Side-chain replacements in a nanobody against RNA 2',3'-cyclic phosphodiesterase

The nanobody covers a mostly helical surface, edged by loops, on an RNA 2',3'-cyclic phosphodiesterase from Kiritimatiellales. Every structure here is computed, and every verdict on binding comes from a predicted interface, not a measurement.

Target: METIRAFIAVDIGDELRAHLDGLQRRLKKVHADVRWVKPPDMHLTLAFLGALPVEQITPLQVLLDGGLQQIGPFELTAAGTGYYGRRGQPRTIWAGVEDCPPLKALQQRIAELLEAGGIEFDRKPFSPHLTLGRVKGRNHTESLLGKLEKYKAVELGRARITTVELIQSLLKPHGVEYGVLHRVALCTGNA

Starting nanobody: QVQLVESGGGVVQAGGSLRLSCAASGSISGAILLAWYRQAPGNVRRLVAAIIVKTNKANYEDSVRGRFTISRDNAENTVSLQMNSLKPEDTAIYYCNVVLLNESKDKIENSWGQGTQVTVSS

Predicted starting complex, target first:
Amino acid sequence: METIRAFIAVDIGDELRAHLDGLQRRLKKVHADVRWVKPPDMHLTLAFLGALPVEQITPLQVLLDGGLQQIGPFELTAAGTGYYGRRGQPRTIWAGVEDCPPLKALQQRIAELLEAGGIEFDRKPFSPHLTLGRVKGRNHTESLLGKLEKYKAVELGRARITTVELIQSLLKPHGVEYGVLHRVALCTGNA
Amino acid sequence: QVQLVESGGGVVQAGGSLRLSCAASGSISGAILLAWYRQAPGNVRRLVAAIIVKTNKANYEDSVRGRFTISRDNAENTVSLQMNSLKPEDTAIYYCNVVLLNESKDKIENSWGQGTQVTVSS
């Protein structure tokens, strides 16, 4: 069975990416062993699909086109920094997202559409975040954690969310490359 | 949930035609997606054709494009699939699917029929 690696995300736009790039530059001064996410590759993921059978691509595109047409644009605020991993042993460095009921509603609709289409996805509770980097070693980890603590309650930028994307990840010798397979524009103004 | 009943399946010679019909127990005017899927022996269920209701745009699997036509009739609460120039590889159980937005509950309701067999002999 032929598959692709895929996920569904919102486009956070260039303005928020620029603010997060600025944050990354400040964090890089710690010189910790982090592979930092390039700003164009920053995603706010709504659903991880993993190995998506190629025969499910078109049905998924159609479900997204039909099921998202009545959802309008909204704003979200990125705020706070944190990490995933064991205490003191971070693996993933992220920017948080302030409570955003429209974002939660969008994610729930996508999960319902995936269920309706019989499409497998990661069913962990939705915890919106923007990955800034992935920790690859132990150098300067305490300094990194100290810097993250300084930003844990800081507003990092805002975005107007207008587009949902179906994204393929491609494993390459030099890292992961991303291709957008499908875009759904959120409706303007009428809801 | 809307209950769906397919009809129109059967045995037909290659090159022939069949028309599948799907009757809904309630109104489908609130649907967001109307579709036909098929499942051949030993395979997963695959999309054949769909209508995105708001735009009335139809989408087709490549192997059926130009041979199959999906349509709907809101007055009759039906979804149909006209199948022309049938081939042995079209042999499958065909399923009607309706995806409905229940606006009062703000919730997606997904309905499937029980399926109708189409067999195309060479």
């Amino acid at each position: 069975m032929e598959t692709i690696r895929a996920f569904i995300a919102v486009d956070i736009g260039d303005e928020l990416r620029a603010h997060l790039d600025g944050l990354q530059r400040r964090l890089k001064k710690v010189h910790a062993d982090v592979r930092w996410v390039k700003p164009p590759d920053m995603h706010l993921t709504l659903a991880f699909l993993g190995a998506l059978p190629v025969e499910q691509i078109t049905p998924l595109q159609v479900l997204l086109d039909g099921g998202l047409q009545q959802i309008g644009p909204f704003e979200l605020t990125a705020a706070g920094t944190g990490y995933y991993g064991r205490r003191g042993q971070p693996r993933t460095i992220w920017a948080g997202v302030e409570d955003c009921p429209p974002l939660k509603a969008l994610q729930q609709r996508i999960a319902e559409l995936l269920e309706a289409g019989g499409i497998e996805f990661d069913r962990k509770p939705f915890s919106p975040h923007l990955t800034l980097g992935r920790v690859k070693g132990r150098n300067h980890t305490e300094s990194l954690l100290g810097k993250l603590e300084k930003y844990k309650a800081v507003e990092l930028g805002r975005a107007r969310i207008t587009t949902v994307e179906l994204i393929q990840s491609l494993l390459k010798p030099h890292g992961v490359e991303y291709g957008v397979l499908h875009r759904v524009a959120l409706c303007t103004g009428n809801a | 949930q809307v209950q769906l009943v397919e009809s129109g399946g059967g045995v037909v010679q290659a090159g022939g035609s069949l028309r599948l019909s799907c009757a809904a127990s309630g109104s489908i005017s609130g649907a967001i997606l109307l579709a036909w899927y098929r499942q051949a022996p030993g395979n997963v269920r695959r999309l054949v054709a769909a209508i995105i209701v708001k735009t009335n745009k139809a989408n087709y699997e490549d192997s059926v494009r130009g041979r199959f036509t999906i349509s709907r009739d809101n007055a009759e609460n039906t979804v149909s699939l006209q199948m022309n120039s049938l081939k042995p590889e079209d042999t499958a159980i065909y399923y009607c699917n309706v995806v409905l937005l229940n606006e009062s509950k703000d919730k997606i309701e997904n309905s499937w029929g029980q399926g109708t067999q189409v067999t195309v002999s060479s």

Numbering is sequential along each chain, not by an antibody scheme. Each variant alters the nanobody and is compared with the template, the best design so far. The first template has no reliable pose on the target.

Problem. A50 in CDR2 has no contacts that can be trusted. What does A50→V do?

Solution. The variant is predicted to bind worse and is dropped. Its placement is also uncertain, so contacts offer no explanation.

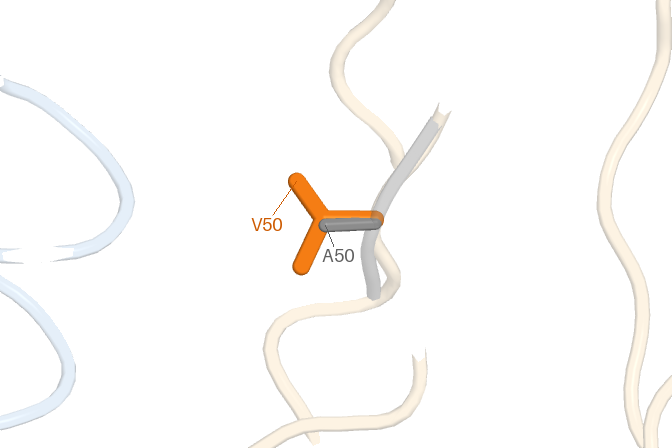
A50→V, with the old binder laid onto the new pose and no target residue close enough to draw; in close-ups, old side chains are gray, new ones orange and target residues blue. Dashes in these pictures mark polar contacts in a single prediction; the text follows the consensus of the predictions, so the two can differ.

Problem. The contacts of K54 in CDR2 are likewise unknown. How does K54→T fare?

Solution. Predicted binding is about the same, so the template stays. Threonine packs against target Q69 and hydrogen-bonds to it, without evident benefit.

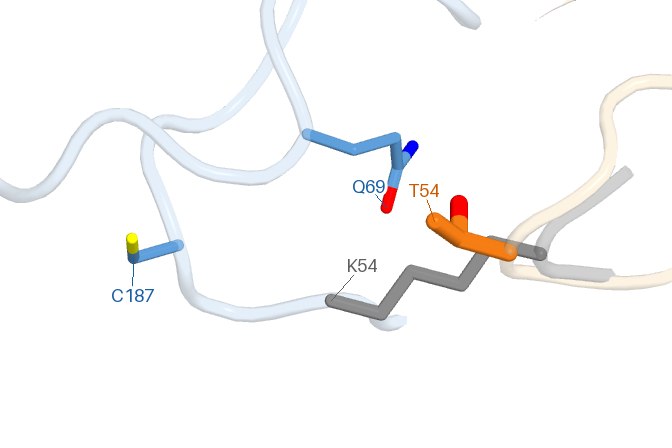
K54→T with target Q69 and C187.

Problem. N110 in CDR3 also lacks a dependable placement. What follows from N110→T?

Solution. This variant is predicted to bind better and becomes the template. The pose is now credible, with T110 against target A116. Threonine's methyl group probably suits that small nonpolar partner better than an amide does.

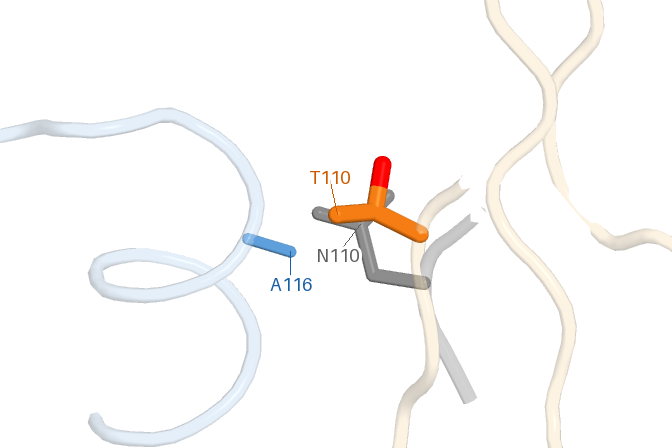
N110→T with target A116.

Problem. L33 in CDR1 rests on target V62 and L63. Does L33→I matter?

Solution. It is predicted to bind far better and is carried forward. Isoleucine keeps those contacts and adds target G66. Branching nearer the backbone may help it fit the shallow spot that glycine leaves on the helix.

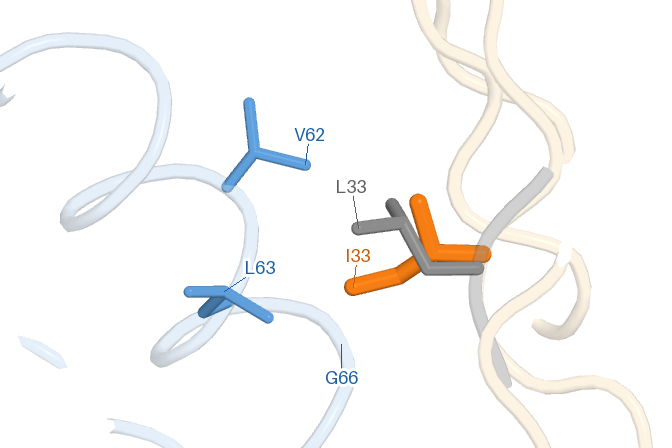
L33→I with target V62, L63 and G66.

Problem. In CDR1, I32 grazes target G66, G67 and L113, while I33 lies on target V62, L63 and G66. What does I32→T/I33→T do?

Solution. The pair is predicted to bind far worse and is discarded. No reliable pose remains. Smaller, polar side chains probably cover this hydrophobic patch poorly, though their separate effects are unknown.

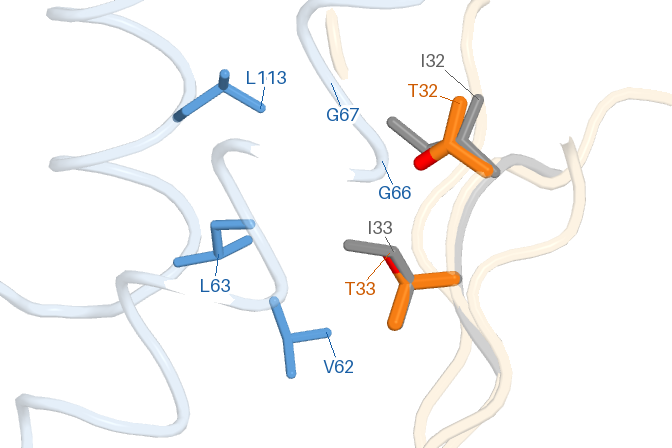
I32→T/I33→T laid onto the earlier pose, with target V62, L63, G66, G67 and L113.

Problem. In CDR3, D106 forms a salt bridge with target R109, and K107 brushes target E112. How does D106→N/K107→R compare?

Solution. The variant is predicted to bind better, and both replacements enter the template. N106 hydrogen-bonds to target R109, R107 still only brushes target E112, and the nanobody's framework R46 gains a salt bridge to target E55. Removing a negative charge may suit this generally acidic surface, but neither replacement can be credited alone.

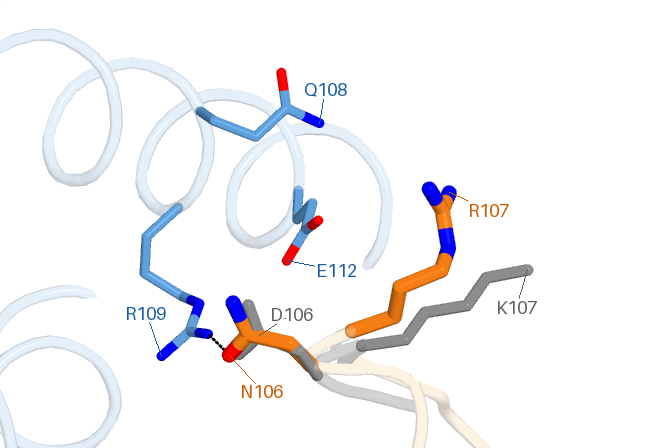
D106→N/K107→R with target Q108, R109 and E112.

Problem. N59 in CDR2 sits against target V62. What is the effect of N59→F?

Solution. It is predicted to bind worse, so asparagine stays. The ring still meets target V62, but the bridge from nanobody R46 to target E55 disappears. The added bulk may disturb the fit slightly.

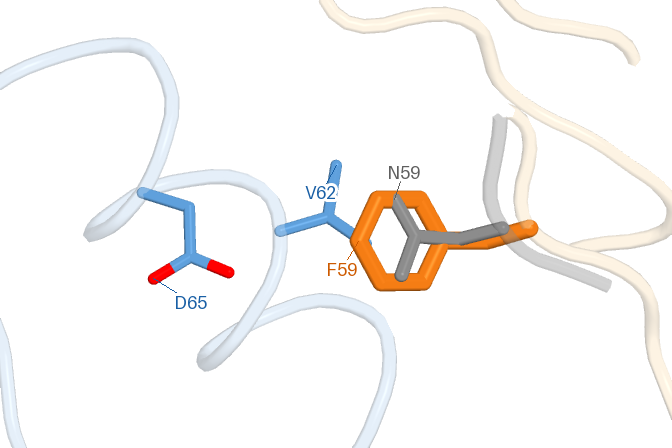
N59→F with target V62 and D65.

Problem. I33 in CDR1 contacts target V62, L63 and G66. What happens with I33→F?

Solution. The variant is predicted to bind far worse and is set aside. Its pose becomes uncertain. A rigid ring is probably too large for a site that accommodates leucine and isoleucine.

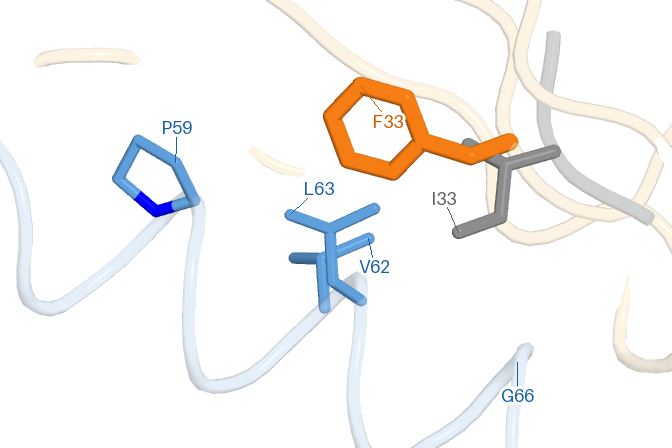
I33→F with target P59, V62, L63 and G66.

Problem. In CDR3, V99 lightly touches target L63, and T110 leans on target A116. How does V99→T/T110→S fare?

Solution. Together they are predicted to bind worse, and neither is kept. The contacts persist, but each position gives up a methyl group beside a nonpolar partner, and either loss could be responsible.

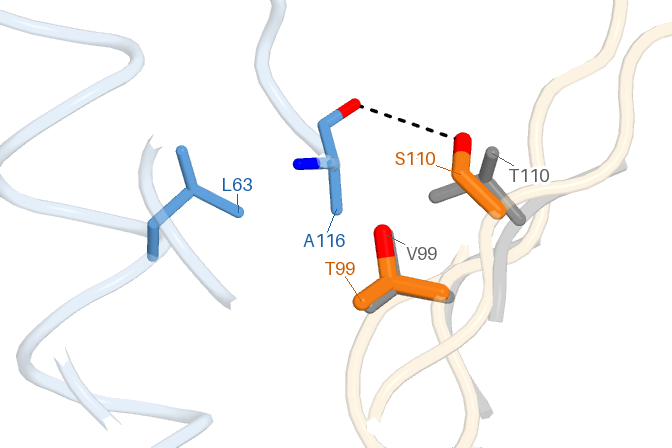
V99→T/T110→S with target L63 and A116.

Problem. T55 in CDR2 just reaches target Q69, while E103 in CDR3 has no lasting target contact. What does T55→N/E103→P do?

Solution. The template stays, as this pair is predicted to bind worse. Contacts at both positions are unchanged and do not explain it. Proline might constrain CDR3, but its effect is not isolated.

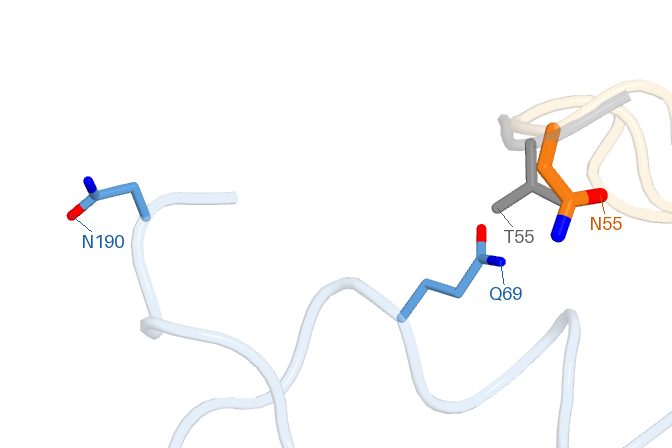
T55→N, from T55→N/E103→P, with target Q69 and N190.

Problem. I32 in CDR1 skims target G66, G67, Q70 and L113. I108 in CDR3 packs against target R109, E112 and L113, with a backbone hydrogen bond to E112. What follows from I32→V/I108→M?

Solution. This variant is predicted to bind far worse and is dropped. The pose shifts: V32 meets target A116, while M108 lies on target P59, L63, G117 and I119 and makes a backbone hydrogen bond to target Q56. Nanobody L47 leaves target T58. One or both isoleucines probably help hold the earlier arrangement.

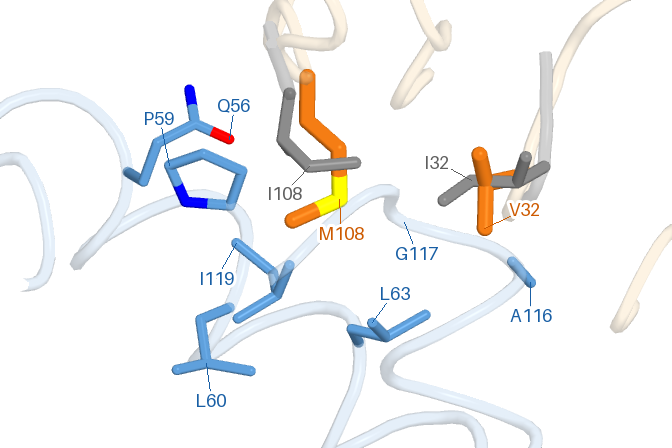
I32→V/I108→M, with the old binder laid onto the new pose near target Q56, P59, L63, A116, G117 and I119.

Problem. T55 makes slight contact with target Q69, and I108 lies across target R109, E112 and L113. How does T55→I/I108→L compare?

Solution. It is predicted to bind far worse and is not adopted. The nanobody can no longer be placed with confidence. Position 108 may need isoleucine's particular shape, though the change at 55 could equally be the cause.

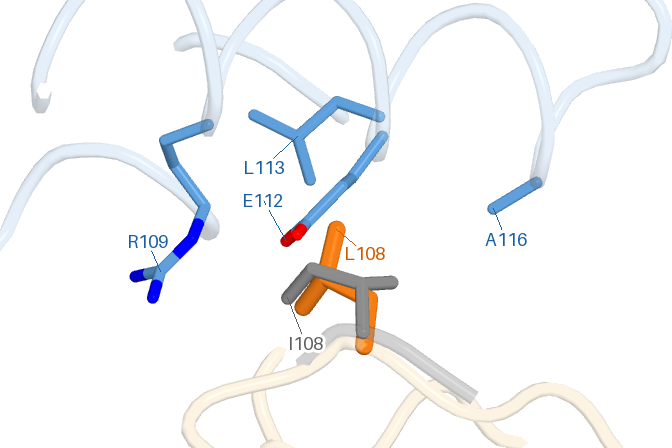
I108→L, from T55→I/I108→L, laid onto the earlier pose with target R109, E112, L113 and A116.

Problem. I52 in CDR2 covers target D65 and G66, and T110 in CDR3 meets target A116. What does I52→Y/T110→I do?

Solution. The variant is predicted to bind far worse, leaving the template unchanged. In a different pose, Y52 grazes target V54 and I110 rests on target I57 and Q61. Either enlarged side chain may overfill its former site.

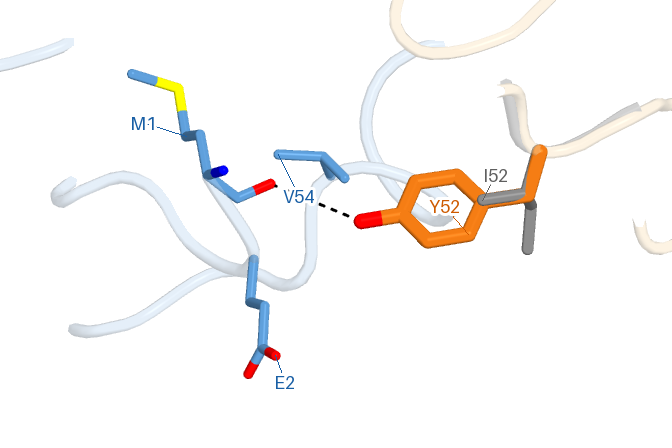
I52→Y, from I52→Y/T110→I, with the old binder laid onto the new pose near target M1, E2 and V54.

Problem. T55 in CDR2 lies at the edge of target Q69. What is the effect of T55→D?

Solution. This replacement is predicted to bind far worse and is discarded. The pose changes, leaving D55 in faint contact with target R109. Threonine's slight contact does not explain so large a loss; it may instead support the shape of CDR2.

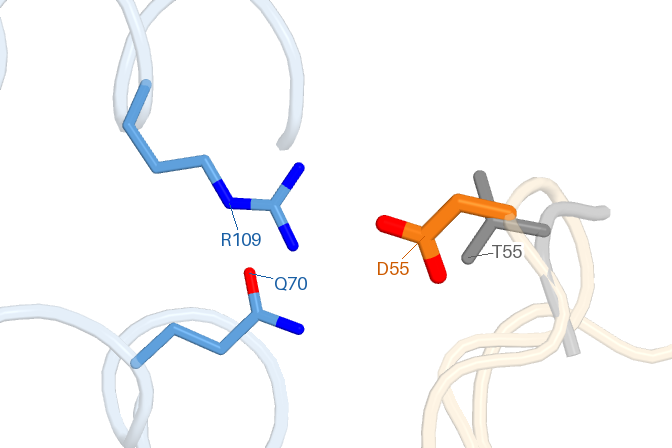
T55→D, with the old binder laid onto the new pose near target Q70 and R109.

Problem. S104 in CDR3 makes no consistent contact with the target. How does S104→A fare?

Solution. Predicted binding is essentially unchanged, and the template is retained. Alanine also stays clear of the target. The bridge from nanobody R46 to target E55 vanishes, suggesting that it is not decisive.

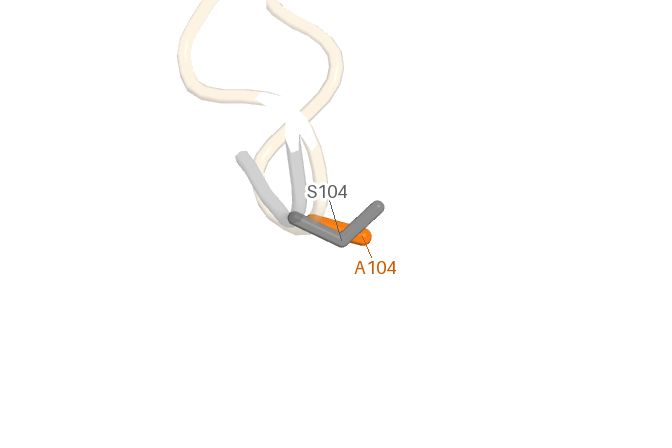
S104→A, with no target residue close enough to draw.

The best design carries L33→I/D106→N/K107→R/N110→T. It has a confidently modelled interface and is predicted to bind far better than the start.

Final nanobody: QVQLVESGGGVVQAGGSLRLSCAASGSISGAIILAWYRQAPGNVRRLVAAIIVKTNKANYEDSVRGRFTISRDNAENTVSLQMNSLKPEDTAIYYCNVVLLNESKNRIETSWGQGTQVTVSS

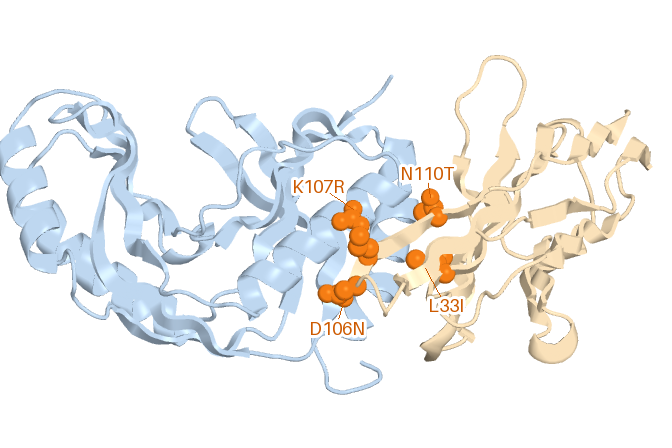
The final complex, with the target pale blue, the nanobody pale orange and side chains that differ from the start as orange spheres.

The predictions favor compact, branched side chains against this target's helices: nanobody I33 on target V62, L63 and G66, and T110 on target A116. They also support keeping I52 on target D65 and G66, and I108 along target R109, E112 and L113, although these were changed only in pairs. The nanobody framework contributes V44 and R46 at target E55, and L47 at target T58 and P59.

Around that core, nanobody N59 meets target V62, K54 meets target Q69, and L101 meets target Q70. Neutral N106, paired with R107, is preferred beside target R109 and E112. The predictions argue against phenylalanine at nanobody positions 33 or 59, aspartate at 55, and making 32 and 33, or 99 and 110, more polar together.